Interviewer: The target is a cupin domain-containing protein from Baekduia soli, possibly just one domain of it, and the binder is a 68-residue minibinder.

Target: MTSAKLGNMVVESKEVAMSDVTQVPRRHETPNAVMHTYASRALTGTVLAVWSVEMEPGATGPVHVVDGEQVIVVIDGELELTLRGETRTLRAGASAVLPAGDRRQLVNRADSPAMTLVSSRSGVRASTAQQDGVPLPWAV

Starting design: HSEAGLSPEARERRRELKEEIEEVILKMAEIARNGGDLSPADMEAYQKLWDELIELARELAEVNRSSS

Backbone model:
């Protein structure tokens, strides 16, 4: 449509998987993080949700529980994860399973940004001290 | 992560790794986008991509540590 006019070979390469599956990720921002959703029920009609989380230096996520299992991997930087009362540092390449119902908190104590990728089922709900059972917008 | 102090080769490798990571994420999203419940084969493919992502992230961390 707006591509370069190199003849119809560029236009009709309709089976190019990577360009055909690319979507603009849906963005959400909280005081502690920026999320980009690549897949979810509302965005793509899927059972699984996939989103990234970017946390600036010093960002402190809330203590919360989530009603579905999540898997997280650190893509860049590092984060402190407190889970089941134990705190550990997750560096790039480290992963963790966050079981449903377990209290967790993520904190970026480093002086550089951190990025993770998270996967869970679509529609998981979170609870904090202030709110009970609310949808995570980036997972809807 | 800043590119300050990275060699030209390390800067190029960092860009390549970021592109490969994005490609893996998009492939994961494509499996999730196929709708309905994921088959066991789809779950296995998703897990394989997750493992690949872990390896790429470790490689990126190594490149970032080469600055000095």
């Amino acid at each position: 449509m707006t591509s370069a006019k190199l003849g119809n070979m560029v236009v009709e390469s309709k089976e190019v998987a990577m360009s055909d599956v690319t979507q603009v990720p849906r963005r959400h921002e909280t005081p502690n993080a920026v999320m980009h959703t690549y897949a979810s029920r509302a965005l793509t009609g899927t059972v699984l949700a996939v989103w990234s989380v970017e946390m600036e230096p010093g960002a402190t996520g809330p203590v919360h529980v989530v009603d579905g299992e999540q898997v997280i991997v650190v893509i860049d930087g590092e984060l402190e994860l407190t889970l089941r009362g134990e705190t550990r540092t997750l560096r790039a390449g480290a992963s963790a399973v966050l079981p449903a119902g377990d209290r967790r908190q993520l904190v970026n104590r480093a002086d550089s940004p951190a990025m993770t990728l998270v996967s869970s089922r679509s529609g998981v709900r979170a609870s904090t001290a202030q709110q009970d059972g609310v949808p995570l917008p980036w997972a809807v | 992560h800043s590119e300050a102090g990275l060699s030209p080769e390390a800067r190029e490798r960092r860009r390549e790794l970021k592109e490969e990571i994005e490609e893996v994420i998009l492939k994961m999203a494509e499996i999730a986008r196929n709708g309905g419940d994921l088959s066991p084969a789809d779950m296995e493919a998703y897990q394989k991509l997750w493992d690949e992502l872990i390896e790429l992230a470790r490689e990126l961390a190594e490149v970032n540590r080469s600055s000095s």

How does the binder sit?

Designer: Every structure and outcome here is a computed prediction, and none is a measurement. The binder lays two helices across a largely hydrophobic set of strands. From the first helix, Ile25 and Ala29 meet the target's Tyr38, while Met28 meets its Leu117. From the second, Tyr46 rests against the target's Leu48 and Val50, Trp50 covers its Val71, Ile72 and Val73, and Leu53 reaches its Ile75. At the edge, the binder's His1 and Asn64 hydrogen-bond to the target's Asp76.

Interviewer: The first round makes H1T, E23W and G36F. What happens?

Designer: Predicted affinity falls, and the starting design stays. The binder's His1 had hydrogen-bonded to the target's Asp76 and the backbone of Gly77, while binder Glu23 and Gly36 had little or no contact. The variant has no reliable placement, so I cannot separate the shorter side chain at the terminus from the two added aromatics.

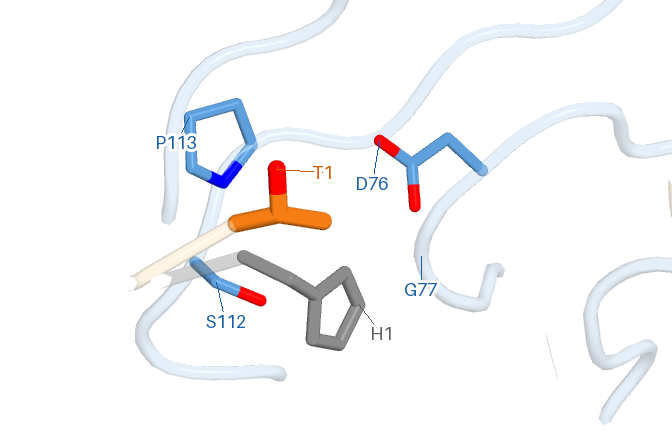
H1T is shown near target Asp76 and Gly77, with the old side chain gray, the new one orange and target residues blue. Throughout, dashed lines are the polar contacts of just the one model drawn; the text follows the consensus of the predictions, so the two can differ.

Interviewer: What about I21L, I25K and L53F?

Designer: The modelled interaction gets much weaker, and all three are dropped. Binder Ile21 and Leu53 had leaned on the target's Ile75, and binder Ile25 on its Tyr38 and Leu117. Putting a charged lysine into that greasy patch is a plausible cause, as is the bulkier phenylalanine, but no trustworthy complex emerges to settle it.

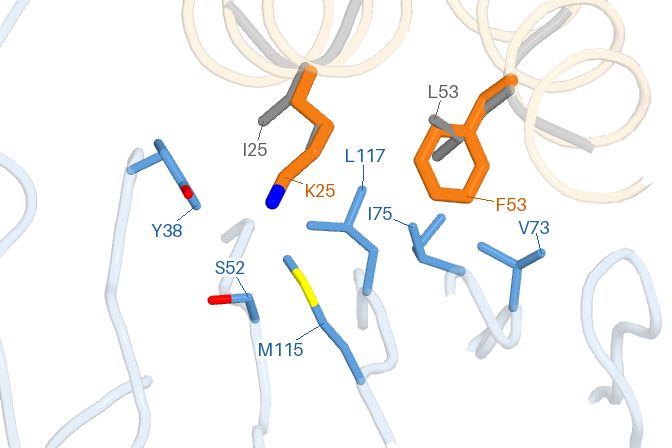
L53F and I25K are shown near target Tyr38, Ile75 and Leu117, with the variant laid onto the earlier pose.

Interviewer: And I31V with R58K?

Designer: This pair is superior by the score and is carried forward. Binder position 31 has no consistent contact with either side chain. Binder Arg58 only grazed the target's Ala92 and Gly93, whereas Lys58 settles against Gly93. That closer fit may help, though the two substitutions are not tested apart.

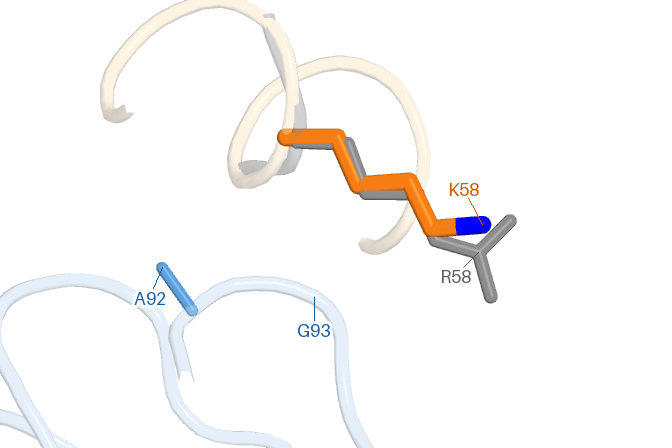
R58K is shown beside target Ala92 and Gly93.

Interviewer: How do I54V and L60A fare?

Designer: The modelled interface deteriorates sharply, so neither is kept. Binder Ile54 had sat against the target's Gly93, and Leu60 against its Asp76. Both substitutions remove nonpolar bulk from the second helix, but the variant's position is too uncertain to show which loss matters.

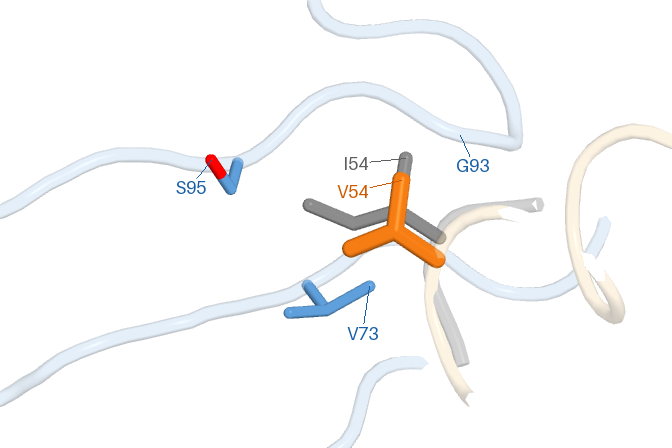
I54V is shown with target Val73, Gly93 and Ser95.

Interviewer: What does S2N with I54V give?

Designer: Predicted affinity rises, making this the best design so far. Binder Val54 keeps the contact with the target's Gly93, and Asn2, like the serine before it, has no stable partner. Elsewhere, binder Arg14 gains a salt bridge to the target's Asp76, and binder Trp50 gains a hydrogen bond to its Ser95 while leaving its Leu117. Valine is evidently tolerated, which casts suspicion on L60A in the previous round.

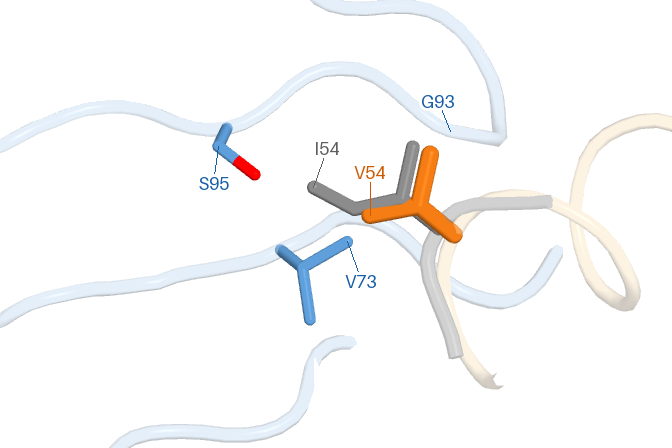
I54V is shown among target Val73, Gly93 and Ser95.

Interviewer: Next come H1N, K18L and Y46F.

Designer: The modelled interaction gets stronger, and all three are adopted. Binder Tyr46 had touched the target's Leu48 and hydrogen-bonded to its Ser119. Phe46 lacks the hydroxyl but nestles against the target's Leu48, Val50 and Ser119, a mostly nonpolar spot that plausibly suits a plain ring. Binder Asn1 gives up the histidine's contacts with target Asp76 and Pro113, and position 18 stays clear of the interface. The pose also shifts, so no single substitution earns the credit.

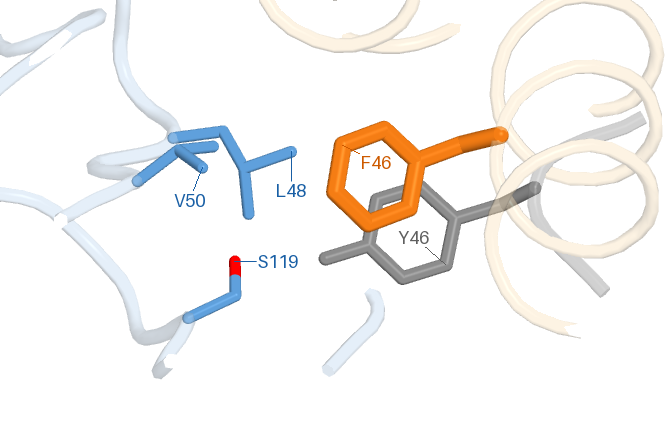
Y46F is shown with target Leu48, Val50 and Ser119.

Interviewer: What does L26Y do alone?

Designer: The modelled interface improves, and this becomes the best design so far. Binder Leu26 touched only the target's Tyr38. Tyr26 keeps that contact, extends to the target's Gln23 and hydrogen-bonds to its backbone. The gain belongs to this substitution, probably because a longer ring with a polar tip bridges the strand and the neighbouring loop.

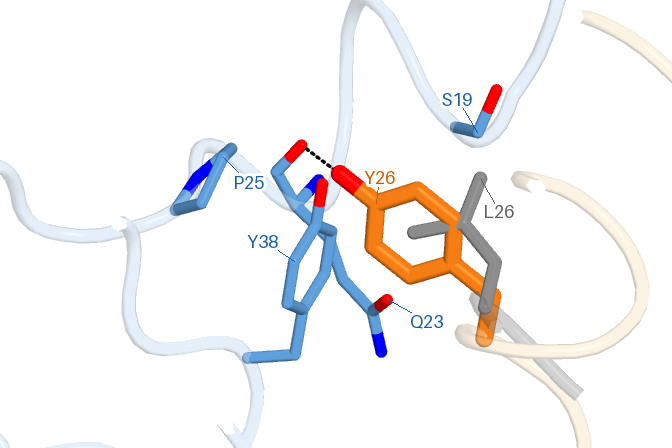
L26Y is shown with target Gln23, Pro25 and Tyr38.

Interviewer: How about A41E and W50F?

Designer: Predicted affinity falls steeply, and the pair is discarded. Binder position 41 has no regular contact before or after. Binder Phe50 still touches the target's Val71, Val73 and Ser95, but loses its Ile72 and the hydrogen bond to Ser95. The smaller ring, with no NH to donate, is the likelier cause.

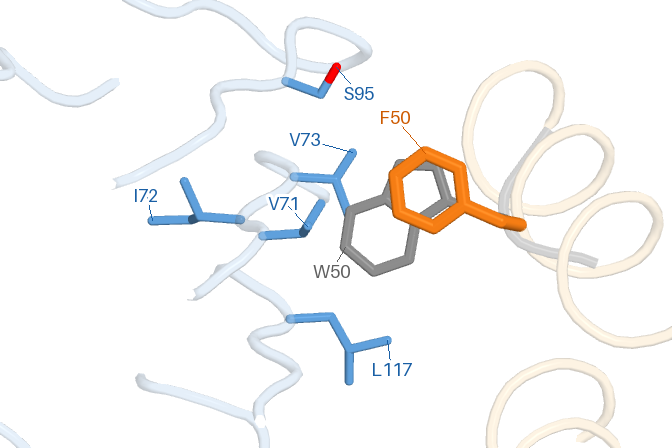
W50F is shown with target Val71, Ile72, Val73 and Ser95.

Interviewer: And A41E and W50F together with L60V?

Designer: That is inferior by the score to the best design so far, and is not kept. Binder Phe50 shows the same losses, Glu41 remains off the interface, and Val60 only skims the target's Ile75 and Asp76, where leucine had rested on Asp76. The drop is smaller than without L60V, which the contacts do not explain.

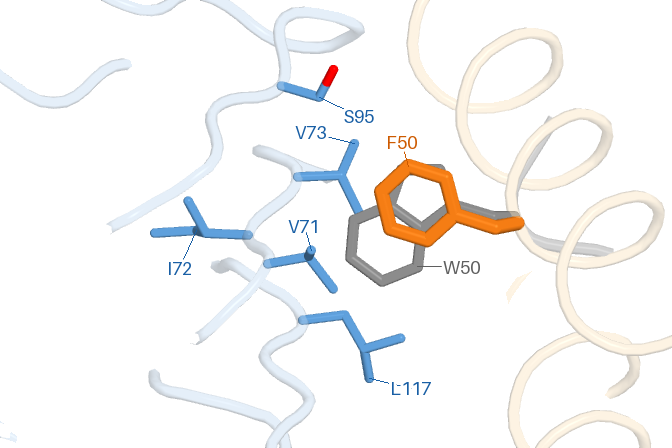
W50F is shown beside target Val71, Val73, Ser95 and Leu117.

Interviewer: What comes of Y26W with G35L?

Designer: Predicted affinity is essentially unchanged, so the best design so far stands. Binder Trp26 spreads over the target's Gln23, Val24, Pro25 and Tyr38 but loses the backbone hydrogen bond. Binder Leu35 lacks even the glycine's faint contact with target Gly45. Wider coverage may offset the lost bond.

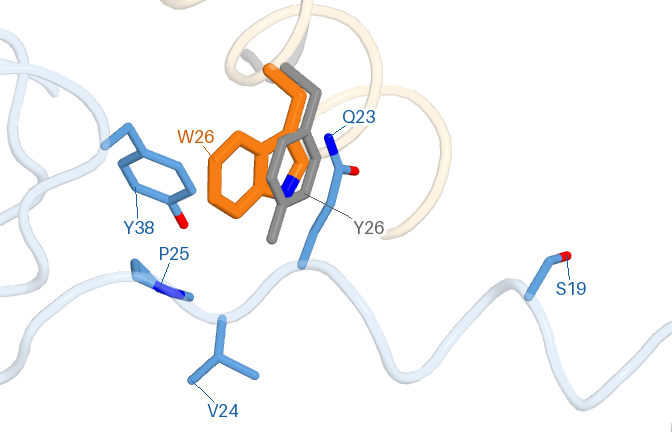
Y26W is shown with target Gln23, Val24, Pro25 and Tyr38.

Interviewer: Then N2Q, L53F and V54M?

Designer: The modelled interaction gets far weaker, and none is retained. In the best design so far, binder Asn2 hydrogen-bonds to the target's Asp76, Ser112 and the backbone of Pro113. Binder Leu53 fits against target Val73, Ile75 and Leu117, and Val54 against Gly93. Every replacement is larger, so crowding is possible, but the variant cannot be placed with confidence.

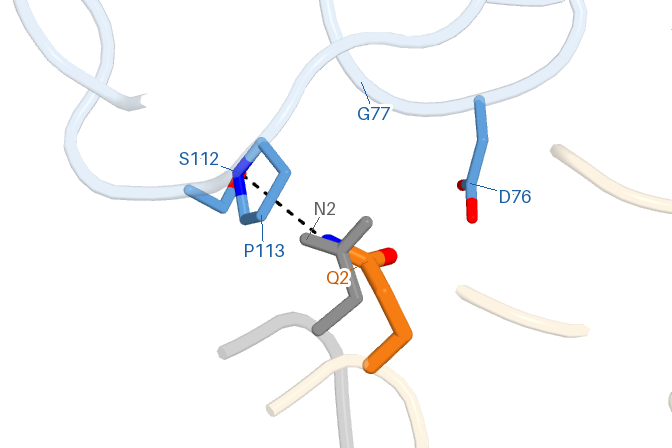
N2Q is shown near target Asp76, Ser112 and Pro113.

Interviewer: What about R14Y, F46L and L53F?

Designer: They are far inferior by the score and are set aside. Tyrosine cannot supply binder Arg14's salt bridge to the target's Asp76, and leucine removes the ring beside its Leu48 and Val50. No dependable pose results. Each variant containing L53F has dropped heavily, suggesting limited room there, although it always comes with other substitutions.

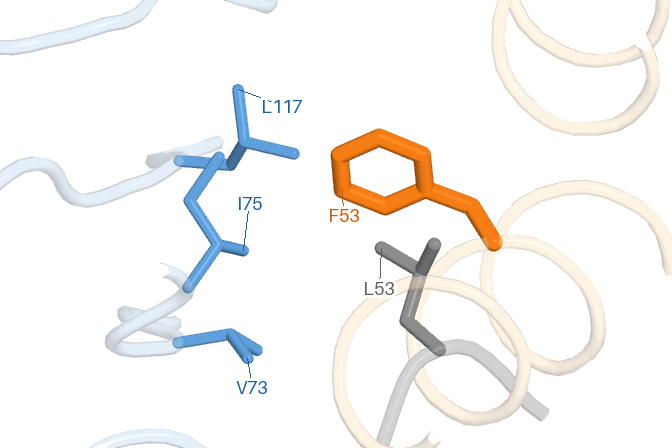
L53F is shown with target Val73, Ile75 and Leu117.

Interviewer: What does W50F do by itself?

Designer: Predicted affinity falls a long way, so tryptophan stays. Once more, binder Phe50 touches the target's Val71, Val73 and Ser95 without reaching Ile72 or forming the hydrogen bond. This isolates the substitution: A41E is not needed for the drop. The indole's breadth, its NH, or both appear to matter.

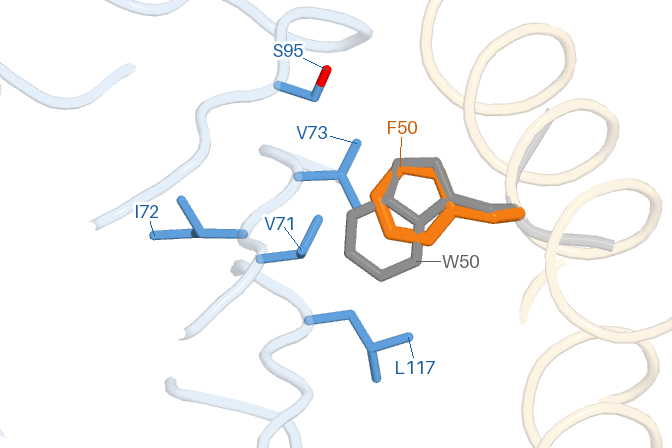
W50F is shown among target Val71, Ile72, Val73 and Ser95.

Interviewer: And M28Q, A57P and A61P?

Designer: The modelled interface deteriorates badly, leaving no credible arrangement, and all are rejected. Binder Met28 had met the target's Leu117 and Ala57 its Ile75, while Ala61 brushed its Ala92. Glutamine brings polarity to a hydrophobic contact, and prolines break helical hydrogen bonding, so either kind of change could be responsible.

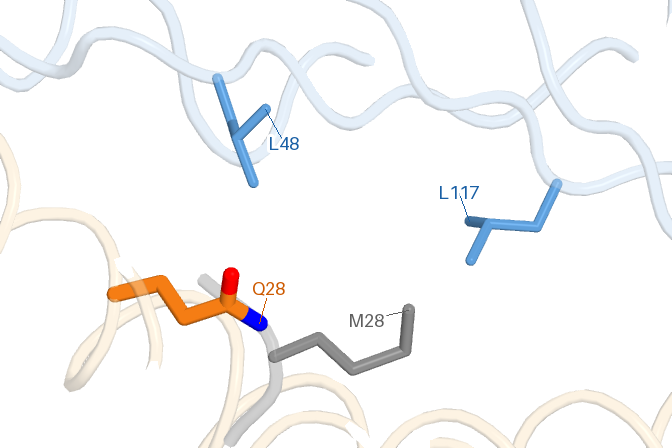
M28Q is shown near target Leu48 and Leu117, with the variant laid onto the earlier pose.

Interviewer: How does N2Y with Y26V turn out?

Designer: The modelled interaction gets weaker, and the best design so far holds. Binder Tyr2 lies against the target's Asp76, Gly77 and Ser112 without the asparagine's hydrogen bonds. Binder Val26 loses hold of the target's Gln23 and Tyr38, presumably being too short. Both losses may contribute.

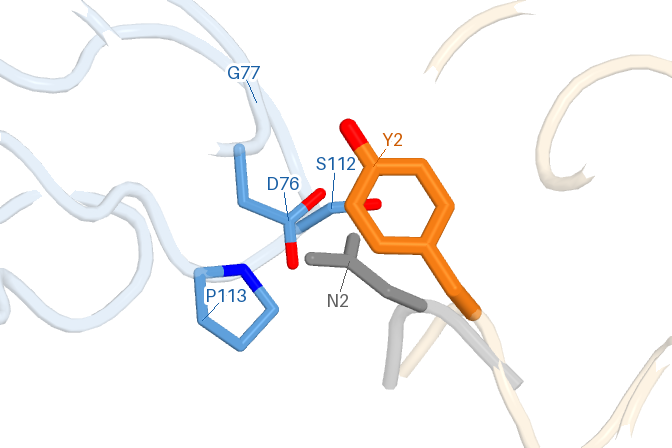
N2Y is shown with target Asp76, Gly77, Ser112 and Pro113.

Interviewer: What follows from R33A, W50H and L60V?

Designer: Predicted affinity falls, and they are not adopted. Binder Arg33 had lain along the target's Thr44 and Thr46, whereas alanine scarcely reaches Thr46. Binder His50 retains only target Val73, and binder Leu53 loses target Ile75, though Val60 still meets target Asp76. This fits a need for a large ring at position 50 without isolating it.

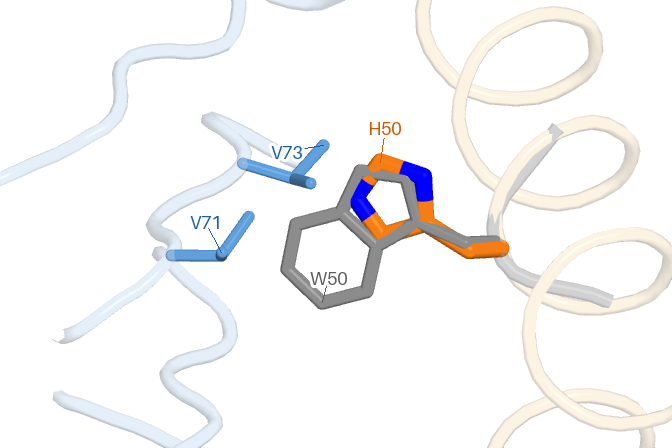
W50H is shown with target Val71 and Val73, with the old binder laid onto the new pose.

Interviewer: And A29L with R33K?

Designer: A large fall in predicted affinity rules the pair out. Binder Ala29 had sat against the target's Tyr38, where leucine may not fit, and lysine may not reproduce binder Arg33's contacts with the target's threonines. With no convincing pose, both explanations remain guesses.

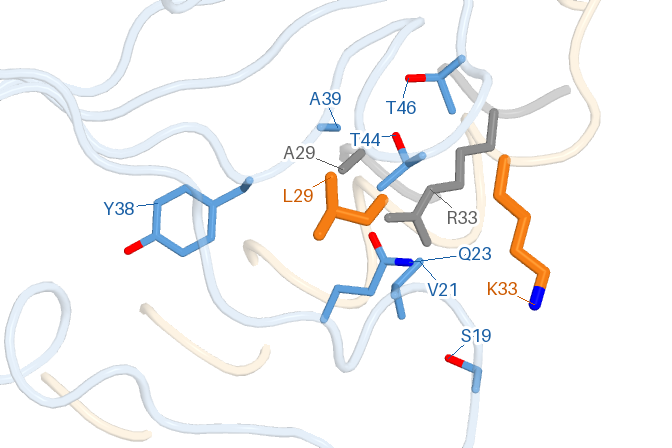
A29L and R33K are shown near target Tyr38, Thr44 and Thr46.

Interviewer: What about E22M and E59Q?

Designer: The variant is inferior by the score and is not kept. Binder Met22 makes fuller contact with the target's Tyr38 than glutamate did, and position 59 has no lasting contact either way. The contacts do not account for the decline.

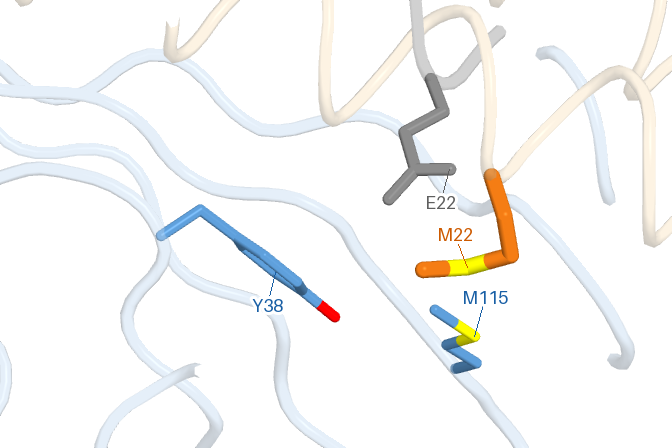
E22M is shown with target Tyr38 and Met115.

Interviewer: Which design is best overall?

Designer: The one completed by L26Y, which also carries H1N, S2N, K18L, I31V, Y46F, I54V and R58K. It is far superior to the start by the score, and its interface is predicted with confidence.

Final design: NNEAGLSPEARERRRELLEEIEEVIYKMAEVARNGGDLSPADMEAFQKLWDELVELAKELAEVNRSSS

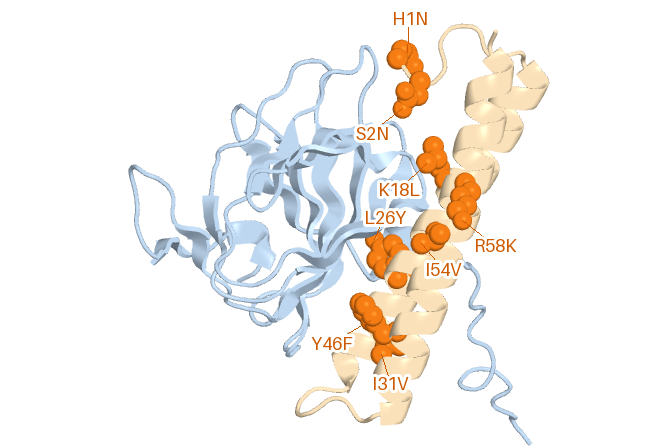
The final complex shows the target in pale blue, the binder in pale orange and the side chains changed from the start as orange spheres.

Interviewer: So what does this target want from a binder?

Designer: The predictions favor hydrophobic coverage of its strands, with polar contacts around the rim. The clearest evidence is for binder Trp50, spanning the target's Val71 to Val73 and bonding to its Ser95, and binder Tyr26, linking its Tyr38 and Gln23. Tryptophan also looks tolerable at position 26.

Support for the rest comes from combined substitutions and modelled contacts. The favored design places Phe46 by the target's Leu48 and Val50, and flexible or branched nonpolar residues, Ile21, Ile25, Met28 and Leu53, over its Ile75 and Leu117 patch. Binder Ala29, Val54 and Ala57 stay small, Arg33 lies along the target's threonines, and Asn2, Arg14, Leu60 and Asn64 surround the target's Asp76.

Above all, the predictions argue against a smaller ring at binder position 50. More tentatively, they disfavor extra bulk at 29 or 53, alanine at 60, charged or polar side chains in the hydrophobic patch, and prolines within the helices.